The target is acyl carrier protein from Bacteroidota.

Target sequence: MEMQDFIEKFAFQLEDQNIEINAETNYVQSEFWDSLTAMVVKVMIEDEYGFDIPIDKLNGFISIESLFNYIEENKK

Starting minibinder: SIRELVEKLAANKMDQEDEKELIEIKQDLEGVDELIDIVDEILEEEGDEMSSREIRRLYRFREVLIIYKRRASQ

Predicted starting complex, target first:
């Protein structure tokens, strides 16, 4: 799994497709991050990578890269 | 109220206490079913007065709730 592919899938879940994100984006602190967006991203991660991430955990990462690395370390 | 909570979610106006309440409701299937019913009621009763963004957010929320319900049945 490539980080750029994950970033693209993450961006696809966002309500506004014009928002630019990258590996360094602190998505938790962003204006687009809310309860609905977190639920949608959680479902995407489970569907695409087979990894069930708790919402509390998803809300704790400092960047998209850190989330990606966590998924890679914990998926099977 | 649960209806008020769903209206806030659609308008992106939920605060931290609202988020905690939603988490508690989603912990069981009866809560998830009630949320789905309330989404349908709001769309039927207030849909003409809602923005396109709010309507899309409610449909997206409904879709996620169905997935939650399906997974809780495992």
């Amino acid at each position: 799994m490539e980080m750029q592919d994950f970033i693209e899938k993450f961006a696809f879940q966002l309500e506004d497709q014009n928002i630019e994100i990258n590996a360094e984006t602190n998505y938790v602190q962003s204006e687009f991050w809310d309860s609905l967006t977190a639920m949608v991203v959680k479902v995407m991660i489970e569907d695409e990578y087979g990894f069930d991430i708790p919402i509390d955990k998803l809300n704790g990462f400092i960047s998209i890269e850190s989330l990606f690395n966590y998924i890679e370390e914990n998926k099977k | 109220s649960i209806r008020e909570l769903v209206e806030k979610l659609a308008a992106n106006k939920m605060d931290q206490e609202d988020e905690k309440e939603l988490i508690e409701i989603k912990q069981d299937l009866e809560g998830v079913d009630e949320l789905i019913d309330i989404v349908d009621e709001i769309l039927e009763e207030e849909g003409d007065e809602m923005s396109s963004r709010e309507i899309r957010r409610l449909y997206r929320f409904r879709e996620v709730l169905i997935i939650y319900k399906r997974r809780a049945s495992q």

All structures here are computed, so every effect on binding is a prediction rather than a measurement.

Variant 1 makes the swaps Lys26Phe, Arg57Lys, Phe61Val and Arg71Tyr in the starting binder, and it underperforms badly in silico. In the starting model, Arg57 forms salt bridges with target Glu15 and Asp34, and Arg71 with target Glu46 and Asp47. Phe61 rests on target Leu36 and Met39, and binder Lys26 also meets that methionine. The variant cannot be placed reliably, perhaps because it gives up both charge pairing and hydrophobic bulk.

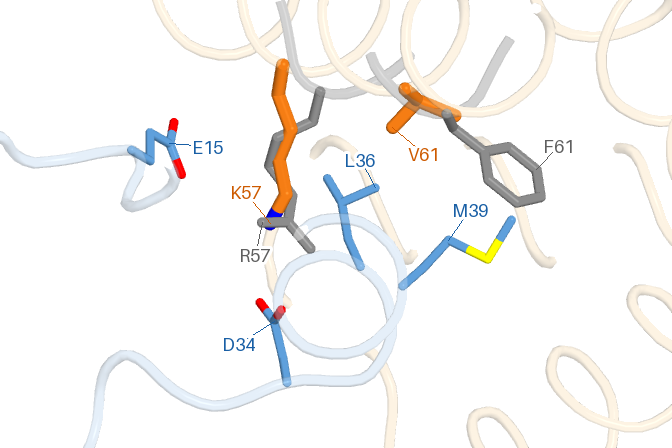
Arg57Lys and Phe61Val, with old side chains in gray, new ones in orange, and target Glu15, Asp34, Leu36 and Met39 in blue. These views use one predicted model apiece and draw its polar contacts as dashes; only those that persist from model to model count as bonds in the text.

Variant 2 combines Glu19Asp, Lys26Leu, Phe61Tyr and Arg71Ala. Predicted binding is weaker. The original Glu19, on helix 2, lies against target Ser35, but no dependable pose shows what the new residues do. Alanine cannot keep Arg71's salt bridges, which is one possible cost among the four swaps.

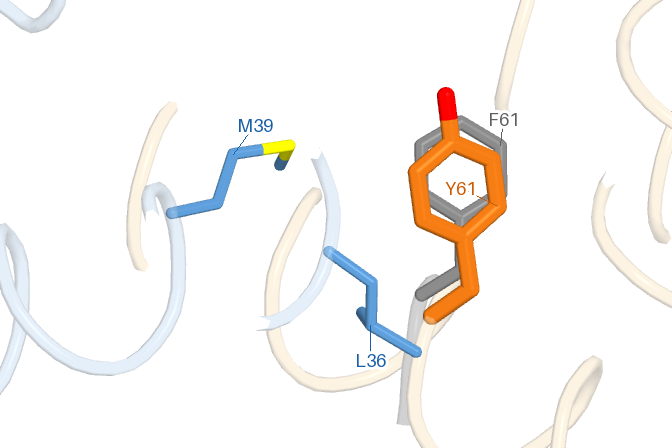
Phe61Tyr beside target Leu36 and Met39.

Variant 3 carries Arg53Tyr, Arg57His and Arg60Lys, all on helix 4, and its predicted binding is much weaker. Beforehand, Arg53 and Arg57 both pair with target Glu15, while Arg60 leans on target Val40. The new binding mode is uncertain, though tyrosine and a mostly neutral histidine are probably poor partners for an acidic patch.

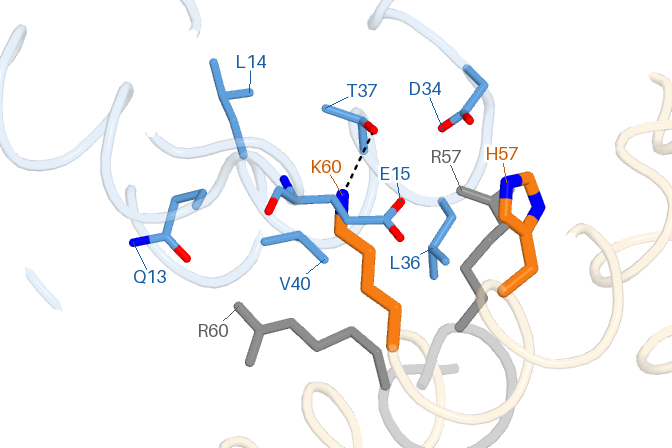
Arg60Lys and Arg57His near target Glu15, Asp34, Leu36 and Val40.

Variant 4, Ile23Leu, leaves predicted binding about level. The isoleucine on helix 2 has no consistent partner, whereas leucine reaches target Ile55. That contact brings no clear benefit, and the starting sequence remains the working design.

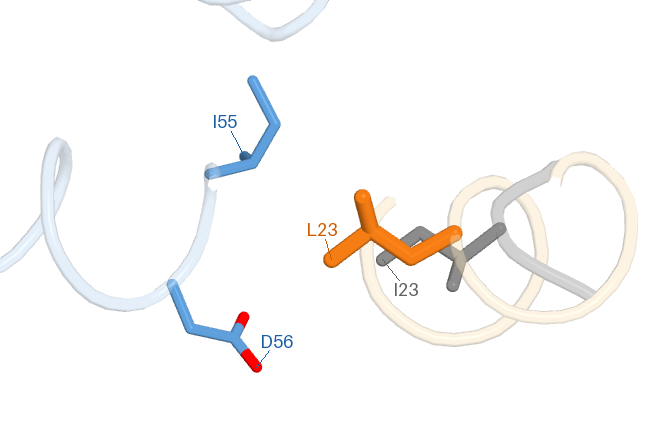
Ile23Leu with target Ile55 and Asp56.

Variant 5 brings in Leu22Lys, Lys26His, Arg53Ile and Arg60Tyr, and underperforms by a wide margin in silico. It puts a charge where Leu22 grazed target Met39 and removes Arg53's salt bridge to target Glu15. Either could hurt, but without a trustworthy pose the cause stays open.

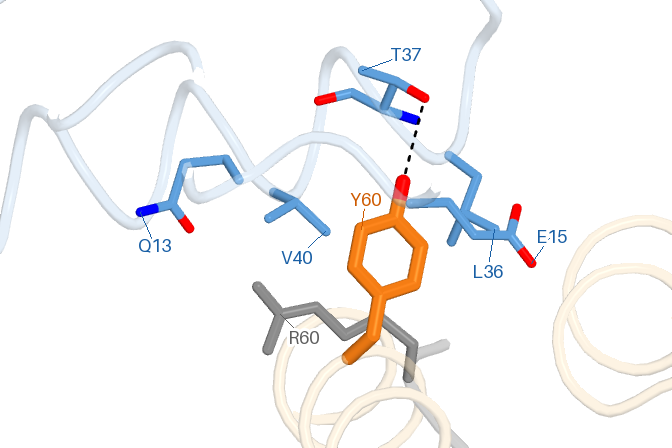
Arg60Tyr among target Gln13, Glu15, Leu36, Thr37 and Val40.

With Leu9Phe, Arg57Gln and Tyr68Phe, variant 6 has far weaker predicted binding. In the working design, Leu9 on helix 1 and Arg57 both touch target Leu36, and Tyr68 covers target Met39. No convincing placement emerges for the variant. Glutamine lacks the charge for Arg57's salt bridges, and a ring at position 9 might crowd its neighbors.

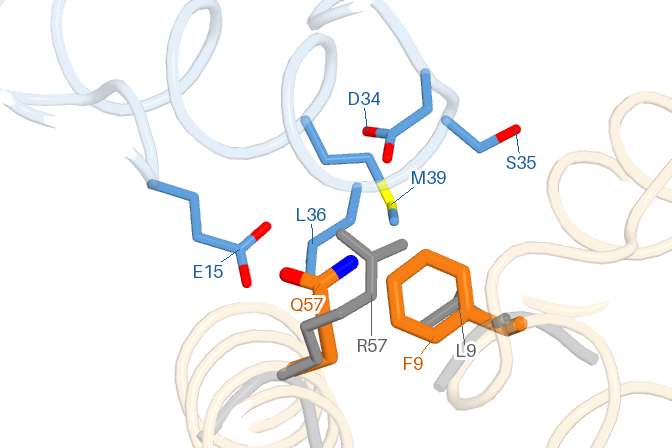
Arg57Gln and Leu9Phe, overlaid on the earlier design's pose, near target Glu15, Asp34 and Leu36.

Variant 7 tests Glu19Phe, Arg57Tyr and Phe61Met. In silico it underperforms heavily. Its position on the target is unresolved, but plausible costs are the loss of Arg57's charge beside target Glu15 and Asp34, and of Phe61's ring over target Leu36 and Met39.

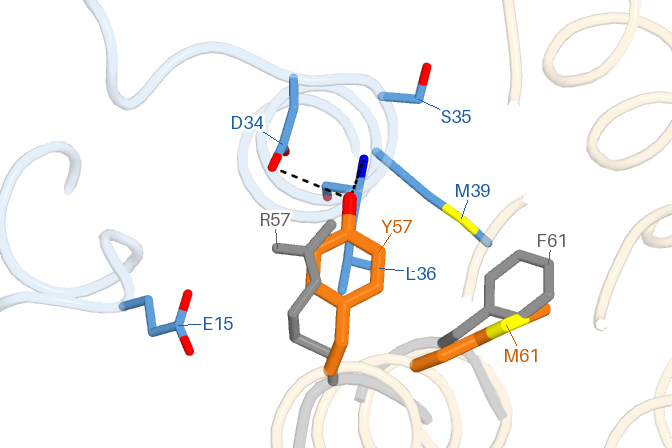
Arg57Tyr and Phe61Met with target Glu15, Asp34, Leu36 and Met39.

Variant 8 is the single swap Glu44Arg, and predicted binding is essentially unchanged. Neither side chain at this helix 3 position keeps contact with the target, which probably explains why reversing the charge matters so little.

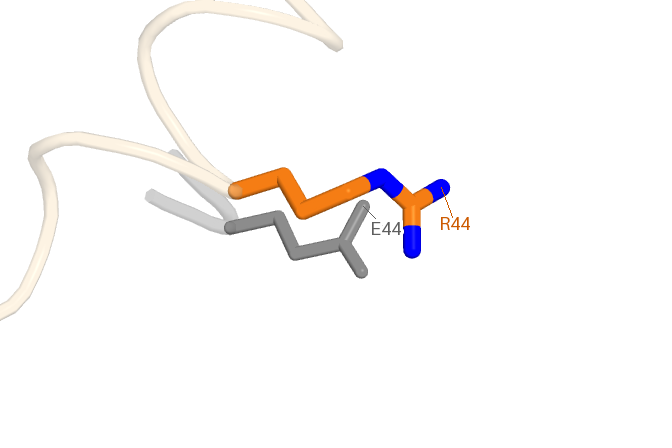
Glu44Arg, with no target residue near enough to draw.

Variant 9 joins Lys13Glu, Gln27Glu, Tyr68Phe and Ala72Leu, and it outperforms the working design in silico. Phe68 keeps the tyrosine's contact with target Met39 and adds target Lys42, whose long aliphatic stem can suit an aromatic ring. Binder Lys26 loosens its hold on target Met39. Positions 13, 27 and 72 have no stable partner before or after. Phe68 is thus a candidate explanation, though this variant cannot separate the swaps. All four enter the working design.

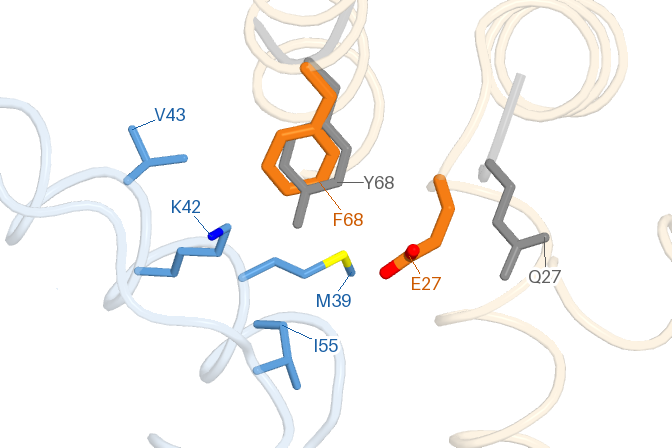
Tyr68Phe and Gln27Glu near target Met39, Lys42, Val43 and Ile55.

Variant 10 applies Met14Glu, Arg53Phe, Phe61Tyr and Ile67Val. Predicted binding is much weaker. Phe53 only brushes target Glu15, where arginine made a salt bridge. Binder Arg57 also loses its close fit against that glutamate, and Arg60 shifts toward it from target Val40. Tyr61 still meets target Leu36 and Met39, Val67 still meets target Val43, and Glu14 settles against target Ser35. The disturbed arginine cluster is the most visible suspect.

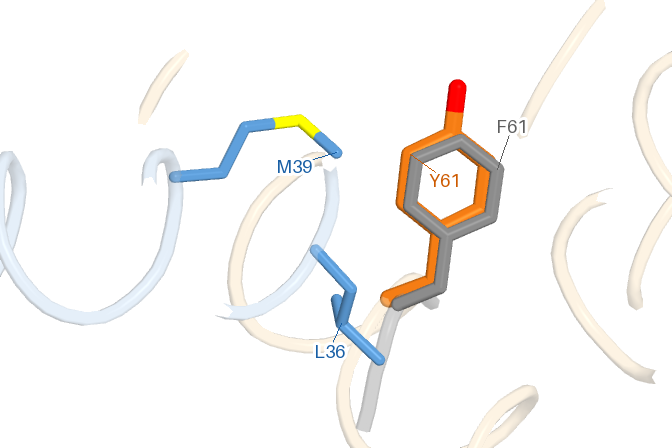
Phe61Tyr next to target Leu36 and Met39.

Variant 11 repeats Ile23Leu on the updated working design, and the two perform alike in silico. Here isoleucine already contacts target Ile55, and the equally sized leucine does the same. The swap is not kept.

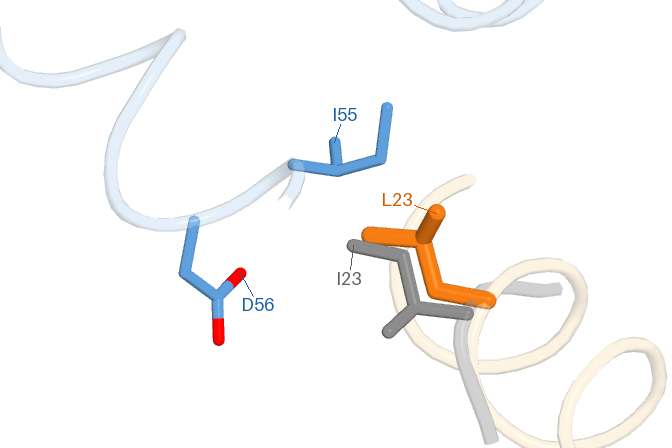
Ile23Leu alongside target Ile55 and Asp56.

Variant 12 introduces Glu19Ala, and predicted binding is stronger. The glutamate skims target Asp34 and Ser35, while alanine retains only a faint contact with the serine. No new contact appears, so the gain may come from removing a negative charge next to the target's aspartate. Ala19 joins the working design.

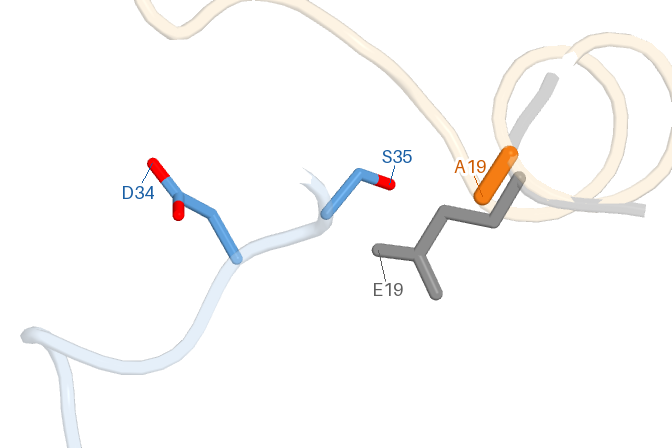
Glu19Ala near target Asp34 and Ser35.

Variant 13, Gln16Glu, makes no appreciable difference to predicted binding. This helix 2 position has no lasting target contact in either form. Elsewhere, target Met39 gains binder Lys26 and loses binder Val64, with no evident net effect. Gln16 stays.

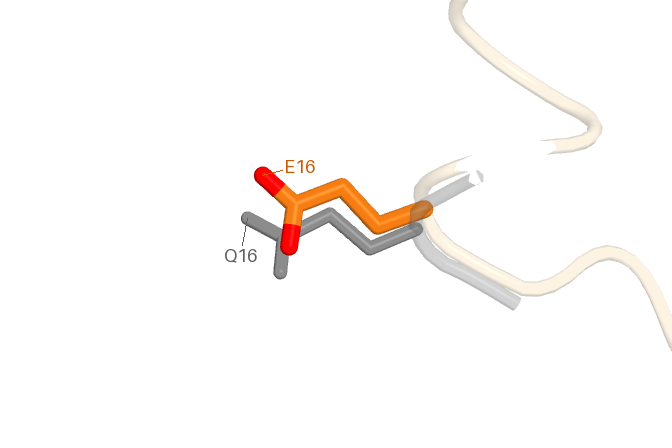
Gln16Glu, with no target residue within drawing range.

Variant 14 makes the reversion Phe68Tyr and underperforms in silico. Tyrosine keeps target Met39 and Lys42 and even adds Val43, but binder Leu22 comes away from target Met39. The hydroxyl may unsettle the fit around this largely nonpolar patch. As a lone swap, it supports a role for Phe68 in the gain seen with variant 9.

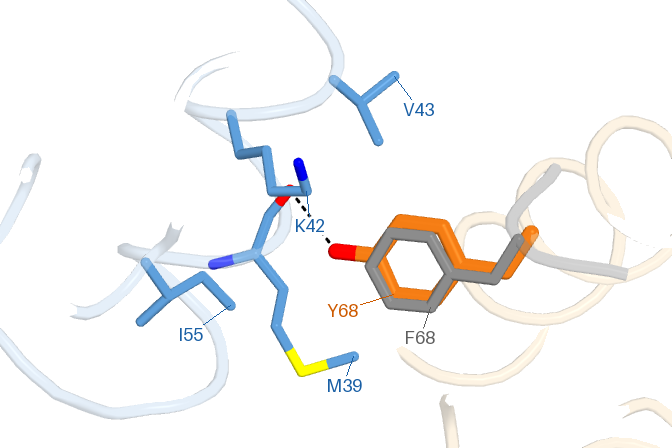
Phe68Tyr with target Met39, Lys42, Val43 and Ile55.

For variant 15, Lys26Arg, predicted binding is far weaker. Lysine lightly touches target Met39 and Ile55, whereas arginine just reaches target Lys42. Binder Arg57 no longer fits closely against target Glu15, and binder Val64 loses target Met39. The charge is conserved, so the bulkier head group, now near a like charge, may be nudging the wider interface out of place.

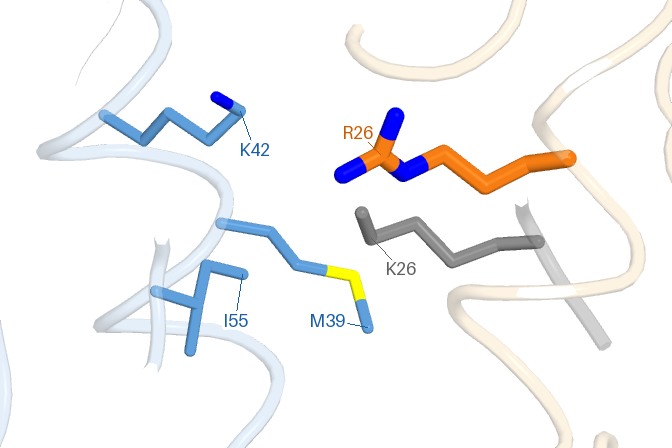
Lys26Arg near target Met39, Lys42 and Ile55.

Variant 16 combines Leu9Met, Ala19Gly, Arg57Tyr and Val64Glu, and it underperforms sharply in silico. No reliable complex is found, so the reasons are inferred from the old contacts. Val64 sat among target Met39, Val40 and Val43, an unfavorable setting for a carboxylate. Tyrosine cannot replace Arg57's salt bridges, and glycine may loosen helix 2.

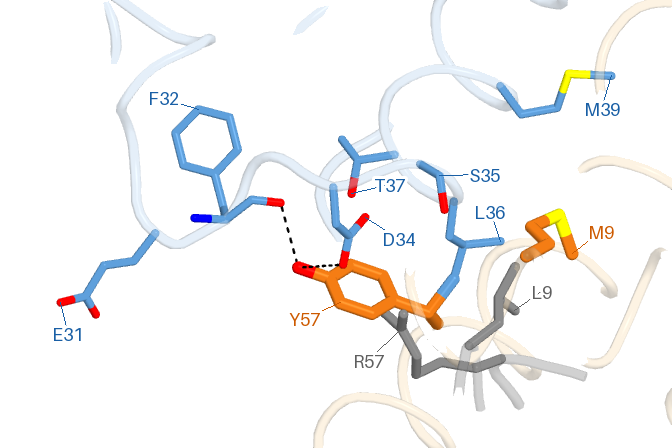
Arg57Tyr and Leu9Met with target residues including Asp34, Ser35, Leu36 and Met39.

Variant 17 carries Asn12Gly, Ile23Leu and Arg60Lys. It outperforms the working design in silico, and all three swaps are kept. Loop position 12 stays in glancing contact with target Asp34, and position 23 stays on target Ile55. Lys60 holds target Val40 but lacks the arginine's hydrogen bond to target Gln13. These contacts do not explain the gain. Ile23Leu was neutral alone, which hints at the other swaps or at their combination.

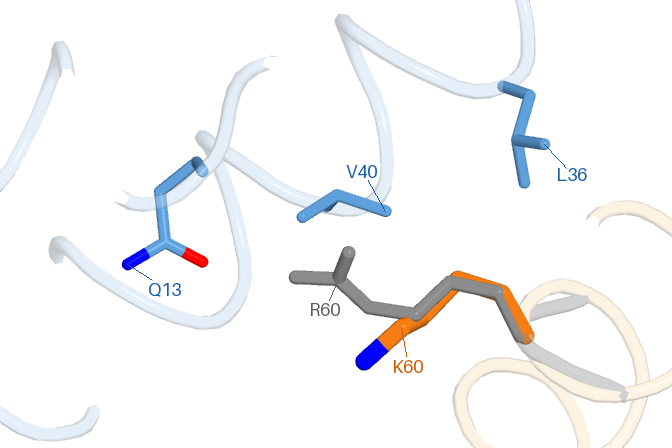
Arg60Lys beside target Gln13, Leu36 and Val40.

Variant 17 is the best design overall, with a confidently modeled interface and much stronger predicted binding than the start. It carries Asn12Gly, Lys13Glu, Glu19Ala, Ile23Leu, Gln27Glu, Arg60Lys, Tyr68Phe and Ala72Leu.

Final sequence: SIRELVEKLAAGEMDQEDAKELLEIKEDLEGVDELIDIVDEILEEEGDEMSSREIRRLYKFREVLIIFKRRLSQ

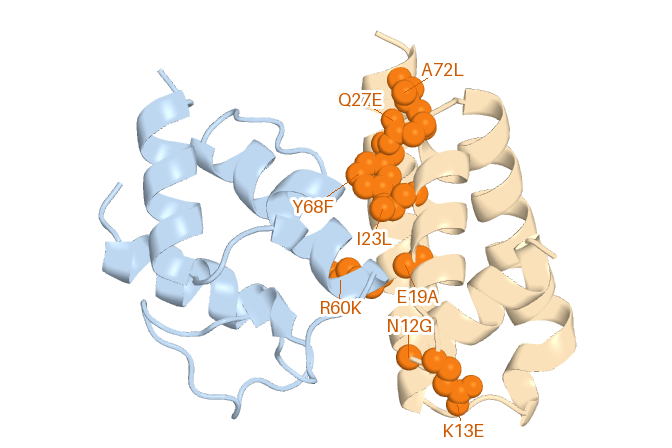
The whole final complex, with the target in pale blue, the binder in pale orange and side chains that differ from the start as orange spheres.

For this target, the predictions favor a hydrophobic face on binder helix 4 with positive charge at both ends. Binder Phe61, Val64, Ile67 and Phe68 cover the target's Leu36, Met39, Val40 and Val43, with phenylalanine preferred over tyrosine at 68. Around them, binder Leu9 meets target Leu36, Leu22 meets target Met39, Lys60 meets target Val40, and either leucine or isoleucine at 23 meets target Ile55. At one end, binder Arg53 pairs with target Glu15, and Arg57 with target Glu15 and Asp34. At the other, binder Arg71 pairs with target Glu46.

At the rim, the models prefer small, neutral alanine to glutamate at binder position 19, and lysine to arginine at 26. They disfavor every variant that replaces Arg53, Arg57, Phe61 or Arg71, or puts a charge at 22 or 64, although those swaps were only tested alongside others.